Recognition of a UPF0102 protein by a minibinder

The surface that the binder covers on the bacterial UPF0102 protein GWO87_00790 is formed by a helix near the amino terminus and a strand near the carboxyl terminus. It is rich in lysine and arginine, with aromatic and aliphatic side chains among them.

Target sequence: MLNKNQRFGNWGERIVRKYLVRNGYKILETNYKNYFGEIDIIAKLKSKIIFIEVKTRSNRRFGLPEESVNFIKQKKLIKASEKYILVNRLNNEYQIDVITVEKEEGADSAKLKHFKNAVKYF

Starting minibinder, 84 residues: EEENLSDEEKEARARALAEKILSNPELMKKFNLDPEDFDDEEGGPGPLASYRDEDGNPVVILKVFKSKEDAKEFLKEYLERKAQ

Computed backbone of the complex, before any changes:
């Protein structure tokens, strides 16, 4: 049985996947893990591989999400994405995006924001 | 001759129509409603607005339904407006 936070997180990832498909992305992997870390969604837009970190938040009062992915998480995302590229012998261009899904308490709507290339490689 | 239905009769008709739409995937698709958004007690996303913020980032606004009853109320209003 998923608790309330897990159900909200699953809801947010479902929303992001629907948004991506609607916008022409092909989903390659969800909840991908390797030695270096986890990647929420791996997608492809045309010939470019997009590594996506999904951030969901239910209320600004509970668990203040950082405006960006923190440094440690960014390093893990970079390493995990590079490992994926290497293991699969891909020569595609690639980038790391962040997509946030925010629902204000009591609101009848939620807001999705897509920050393209939000985590830069060295 | 039914031009002056009571408010209760109008509401009952709208609710019955909304239930038919929510139980019929083809009708839901016609109204851009995703059946998966209505299987959760906490609701799901509804019709969207799409724009870019001041930095050019894509933004999508999702209608969230807390329950099937909220979705039925939304459909009732939508269908009443579309009938005009």
């Amino acid at each position: 049985m998923l608790n309330k936070n897990q159900r909200f997180g699953n809801w947010g990832e479902r929303i992001v996947r629907k948004y991506l498909v609607r916008n022409g992305y092909k989903i390659l992997e969800t909840n991908y893990k390797n030695y270096f870390g986890e990647i929420d969604i791996i997608a492809k837009l045309k010939s470019k591989i997009i590594f996506i970190e999904v951030k969901t938040r239910s209320n600004r009062r509970f668990g203040l999400p950082e405006e960006s992915v923190n440094f440690i998480k960014q390093k893990k995302l970079i390493k995990a994405s590079e490992k994926y590229i290497l293991v699969n012998r891909l020569n595609n261009e690639y980038q790391i995006d962040v997509i946030t899904v925010e629902k204000e308490e009591g609101a009848d709507s939620a807001k999705l924001k897509h920050f393209k290339n939000a985590v830069k490689y060295f | 001759e039914e031009e002056n239905l009571s408010d209760e009769e109008k509401e009952a008709r709208a609710r019955a129509l909304a239930e038919k739409i929510l139980s019929n995937p083809e009708l839901m698709k016609k109204f851009n409603l995703d059946p998966e958004d209505f299987d959760d007690e906490e609701g799901g996303p509804g019709p969207l607005a799409s724009y870019r913020d001041e930095d050019g980032n894509p933004v999508v606004i999702l209608k969230v339904f807390k329950s099937k009853e909220d979705a039925k109320e939304f459909l009732k209003e939508y269908l009443e407006r579309k009938a005009q």

All structures and outcomes here are predictions from a structural model, plausible but never measured. Each candidate is made from the best design so far, the incumbent, and compared with it.

1. Our model suggests that V59A with K63L hinders recognition of the target. Both substitutions lie in the binder's second strand, where one trims a branched side chain and the other removes a positive charge. Neither the starting design nor this candidate has a reliable placement on the target, so contacts cannot explain the result. The starting design remains the incumbent.

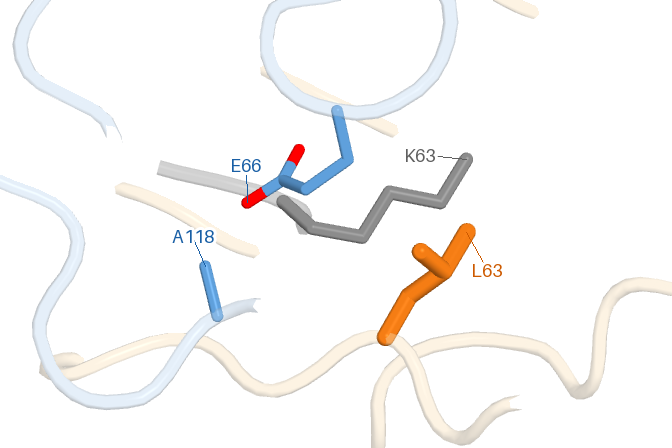
K63L near target Glu66 and Ala118, with the old binder laid onto the new pose, the old side chain gray, the new one orange and target residues blue. Throughout, dashed lines are the polar contacts of just the one model drawn; the discussion ignores those that don't recur across predictions.

2. Applied to the incumbent, I61V is predicted to be roughly binding-neutral. This second-strand residue loses one carbon but keeps the branching near the backbone that suits a strand, which may be why little changes. The binder's placement stays uncertain, and the substitution is not kept.

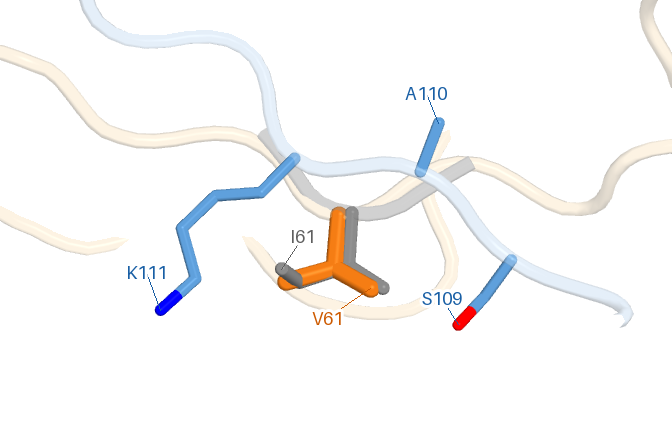
I61V beside target Ser109, Ala110 and Lys111.

3. Versus the incumbent, V64K is expected to bind worse. A compact hydrophobic residue in the second strand becomes long, flexible and positive. That charge could be unwelcome on so basic a surface, but without a dependable pose this is conjecture. The binder keeps Val64.

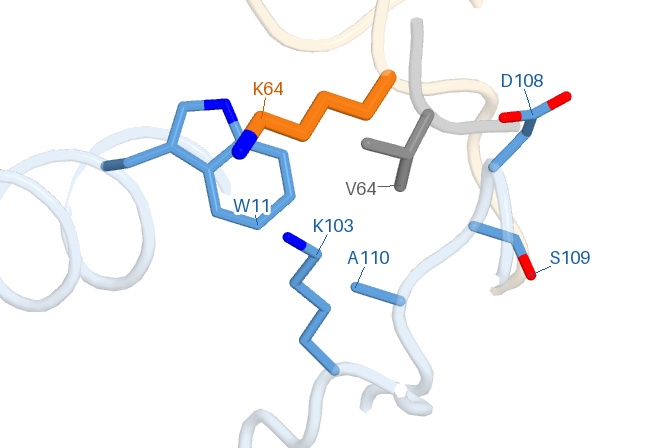
V64K among target Trp11, Lys103, Asp108, Ser109 and Ala110.

4. After E36D and V59E, the predicted affinity for the target is lower. The former shortens an acidic loop residue, and the latter puts a charge in place of a strand-favoring valine. The model settles on no clear arrangement of the two chains, and the effects cannot be separated here. Both are discarded.

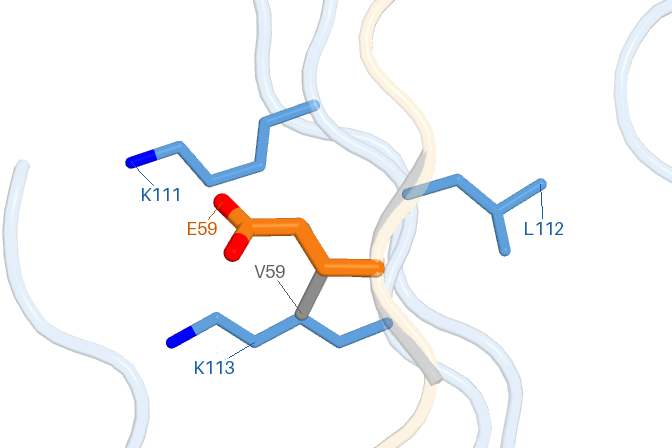
V59E alongside target Lys111, Leu112 and Lys113.

5. Taken as a whole, the G44V and V59W variant is likely, by the model's prediction, to bind less tightly than the incumbent. It restricts a flexible loop position and adds a bulky ring to the second strand. Either could disturb the binder's shape, but there are no trustworthy contacts to consult. The incumbent stands.

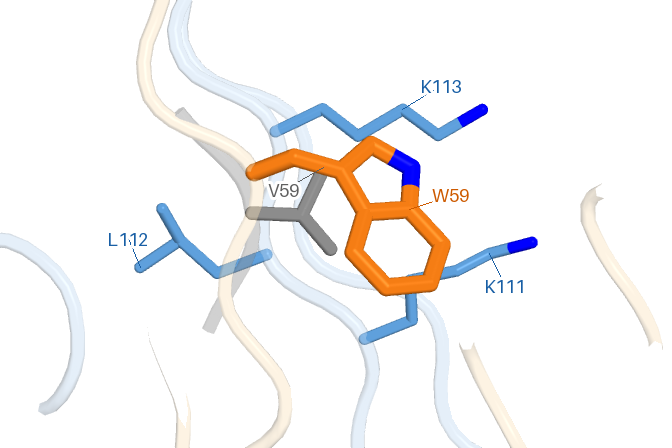
V59W alongside target Lys111, Leu112 and Lys113.

6. Our model suggests that P45K with L62E hinders recognition of the target. Each replaces a nonpolar residue with a charged one, in the first and second strands respectively. The docking remains unresolved, so the loss cannot be traced to any interaction, and neither substitution is retained.

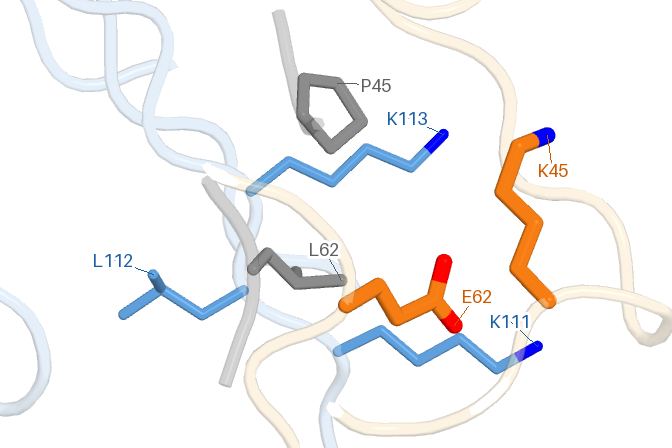
L62E and P45K with target Lys111, Leu112 and Lys113, the old binder laid onto the new pose.

7. Applied to the incumbent, D34S is predicted to favor binding strongly. The binder now takes a well-defined position on the target, although its new loop residue, Ser34, makes no lasting contact there. The benefit is therefore probably indirect: exchanging a carboxylate for a small neutral side chain may let this very acidic loop adopt a more suitable shape. This candidate becomes the incumbent.

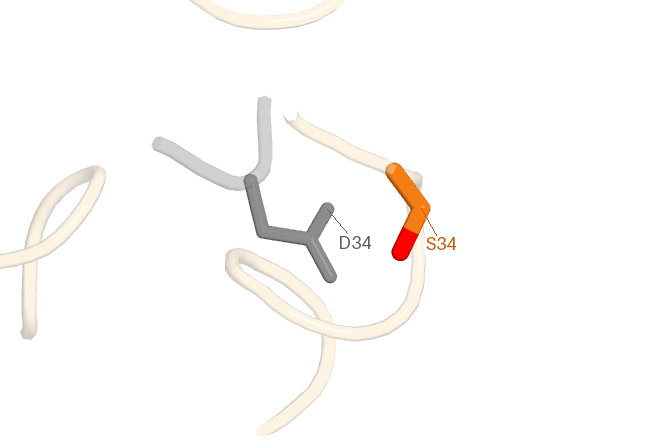
D34S, with the old binder laid onto the new pose and no target residue near enough to be drawn.

8. Versus the incumbent, P47E with N57L is computed to bind far worse. Beforehand, Pro47 in the binder's first strand only grazes target Arg22, while Asn57 in the second rests against target Lys113 and Phe115. Afterward, the binder has no reliable placement at all. Proline and asparagine both favor distinctive backbone shapes, so either substitution might upset the alignment of the strands. Both are dropped.

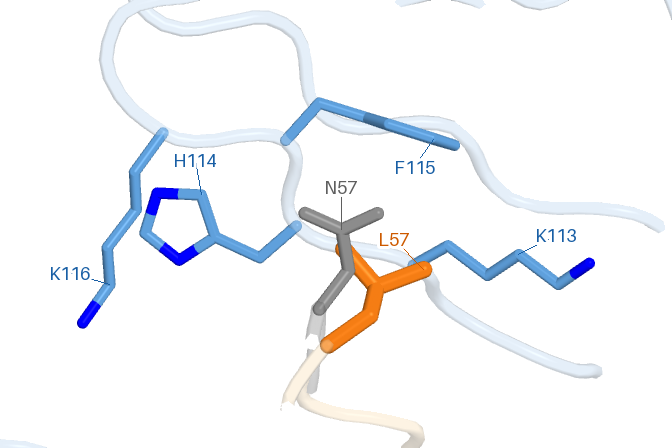
N57L near target Lys113, His114, Phe115 and Lys116.

9. After I61L, the modelled affinity is lower. Either side chain lies against target Lys111, but contacts shift elsewhere. Binder Asp39 gains packing and a salt bridge with target Arg14, and binder Pro45 meets target Ile15. Meanwhile, binder Glu11 loses its packing against target Lys111, as do binder Asp53 and Asn57 against target Lys113. Since valine is tolerated here in the starting design, branching next to the backbone, which leucine lacks, may help hold the strand in shape. Ile61 stays.

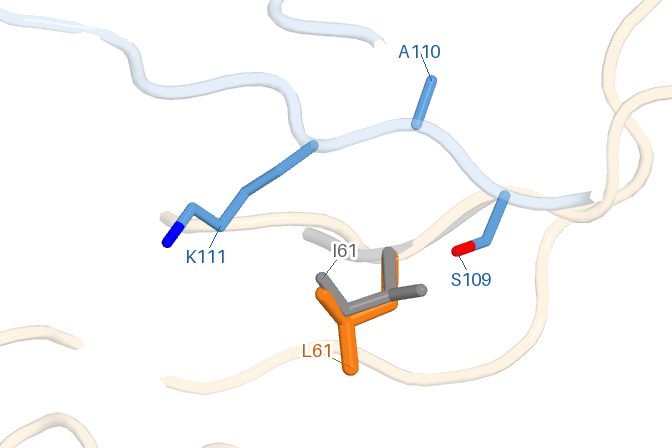
I61L beside target Ser109, Ala110 and Lys111.

10. The L33P and P45A variant may well bind more tightly than the incumbent, the model predicts. Binder loop position 33 has no persistent target contact before or after. In the first strand, Pro45 only brushes target Arg22, whereas Ala45 settles against the hydrophobic target Ile15. Binder Gly43 gains a backbone hydrogen bond to target Trp11 and binder Leu62 packs against target Ala110, while some packing on target Trp11, Lys111 and Lys113 is lost. Removing the proline ring may ease the approach to the helix, though neither substitution is tested alone. Both are carried forward.

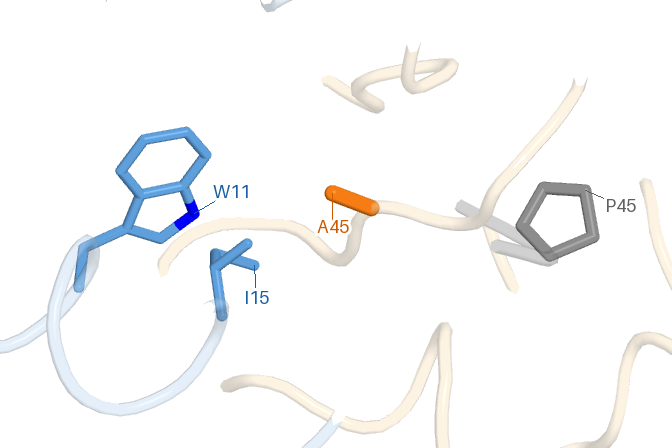
P45A near target Trp11 and Ile15, with the old binder laid onto the new pose.

11. Our model suggests that E36D, now on its own, has little effect on recognition. This binder loop residue hydrogen-bonds to target Lys18 through its backbone in both designs. Such a bond should be fairly indifferent to side-chain length, and the negative charge is preserved. The incumbent is unchanged.

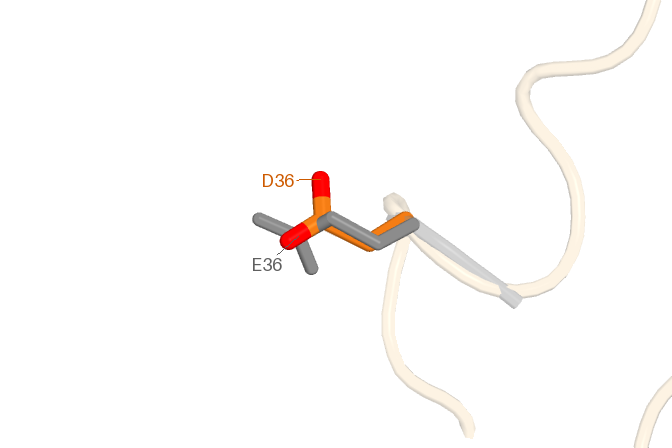
E36D, with no target residue close enough to be drawn.

12. Applied to the incumbent, D40L is expected to be about binding-neutral. In the binder's loop, Asp40 lies against target Arg14 and forms a salt bridge with it, whereas Leu40 finds no steady partner. Binder Phe31 and Asp37 pick up contacts with target Arg22 as binder Pro47 loses its own. The new contacts may offset the missing ion pair. Asp40 is retained.

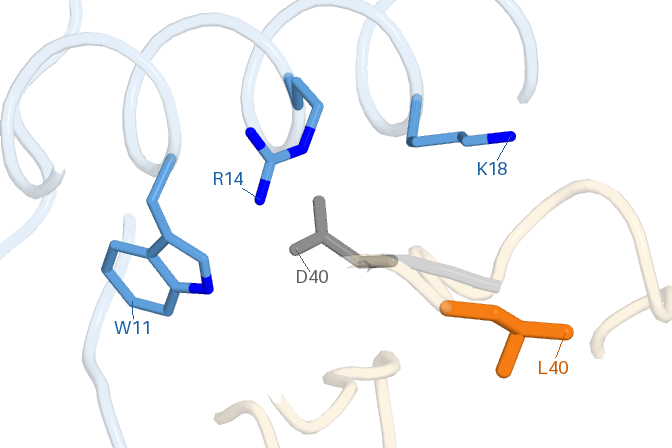
D40L with target Trp11, Arg14 and Lys18.

13. Versus the incumbent, L62Y with K63N is predicted to bind far worse. Binder Tyr62 keeps the backbone hydrogen bond with target Ala110 and reaches target Ile15, Tyr19 and Leu112. However, the salt bridge from binder Lys63 to target Asp108 is gone, and Asn63 only skims Asp108 and Ser109. Despite some new packing elsewhere, binder Asp40 and Gly43 also lose their links to target Arg14 and Trp11. The missing charge, displacement by the large ring, or both could be responsible. The pair is rejected.

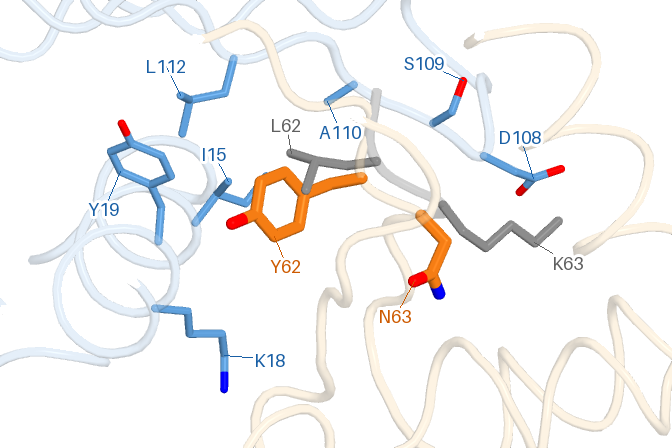
L62Y and K63N with target Ile15, Tyr19, Asp108, Ser109, Ala110 and Leu112.

14. After E41P and G46L, the computed affinity is much higher. In the binder's loop, Glu41 has no stable target contact, but Pro41 rests against target Arg14. First-strand position 46 has none as either glycine or leucine. Binder Leu62 adds packing against target Lys111, and the hydrogen bond from binder Gly43 to target Trp11 disappears. Both substitutions reduce backbone freedom and may help preorganize the binder, though their shares cannot be separated. Both enter the incumbent.

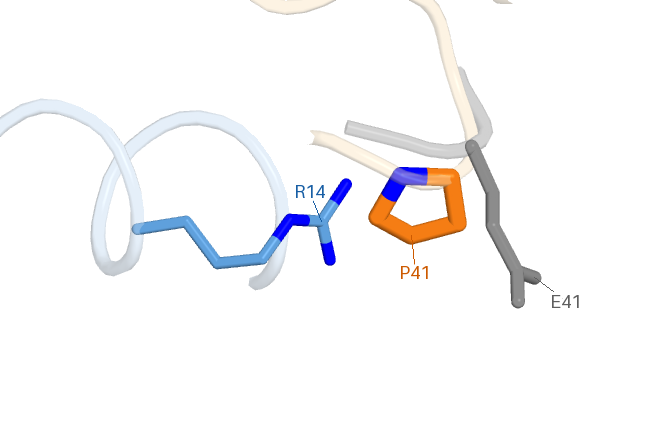
E41P beside target Arg14.

15. The I61M and L62I variant may well bind about as tightly as the incumbent, according to the prediction. Binder Met61 lies against target Lys111 as isoleucine does. Binder Ile62 keeps the backbone hydrogen bond and packing with target Ala110, but not the contact with Lys111. The strand stays hydrophobic, and the branching lost at position 61 is perhaps made up at 62. Neither substitution is adopted.

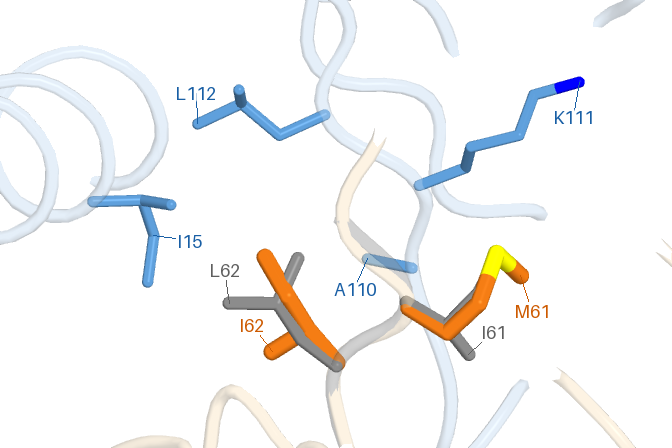
L62I and I61M with target Ile15, Ala110, Lys111 and Leu112.

16. Our model suggests that E42R with V64A hinders recognition of the target. In the binder's loop, Glu42 forms a salt bridge with target Arg7. Arg42 instead touches target Arg7 and Trp11 and hydrogen-bonds to the Arg7 backbone, but brings like charges together. Binder Ala64 keeps the backbone pairing with target Asp108 and the packing against Lys103 and Ser109, yet loses valine's packing against Trp11, Asp108 and Ala110. Binder Pro41 also parts from target Arg14. Repulsion and poorer filling are both plausible causes, and the incumbent stands.

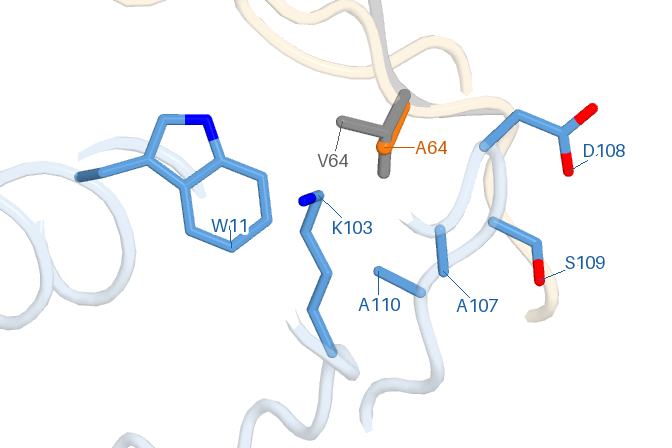
V64A among target Trp11, Lys103, Asp108, Ser109 and Ala110.

The best design overall is candidate 14, which carries L33P, D34S, E41P, P45A and G46L. It is predicted to bind far better than the starting design, with a confidently modelled interface.

Final sequence: EEENLSDEEKEARARALAEKILSNPELMKKFNPSPEDFDDPEGGALPLASYRDEDGNPVVILKVFKSKEDAKEFLKEYLERKAQ

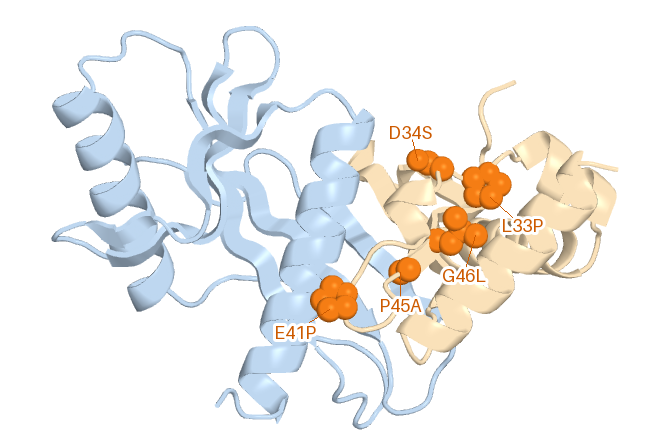
The whole final complex, with the target pale blue, the binder pale orange and the side chains that differ from the start as orange spheres.

Against this target, the predictions favor a binder strand that pairs with the target's own, through backbone hydrogen bonds from binder Pro58, Val60, Leu62 and Val64 to target His114, Leu112, Ala110 and Asp108, respectively. Medium-sized aliphatic side chains suit binder positions 59 to 62, with isoleucine preferred to leucine at 61, and valine at 64 reaches target Trp11. Complementary charges flank this core: binder Lys63 pairs with target Asp108, and binder Glu11 and Asp53 with target Lys111 and Lys113.

Along the target helix, the predictions favor an acidic loop, with binder Asp37, Asp40 and Glu42 facing target Arg22, Arg14 and Arg7, although Asp40 appears replaceable. Shape seems to matter here too. Serine is favored at binder position 34 without a steady target contact, as are the pairs Pro33 with Ala45 and Pro41 with Leu46.

The predictions disfavor lysine at binder position 64. On the less direct evidence of paired substitutions, they also argue against shrinking Val64, replacing Val59, putting a charge or a large ring at 62, removing the positive charge at 63, reversing the charge at 42, and exchanging Pro47 and Asn57 together.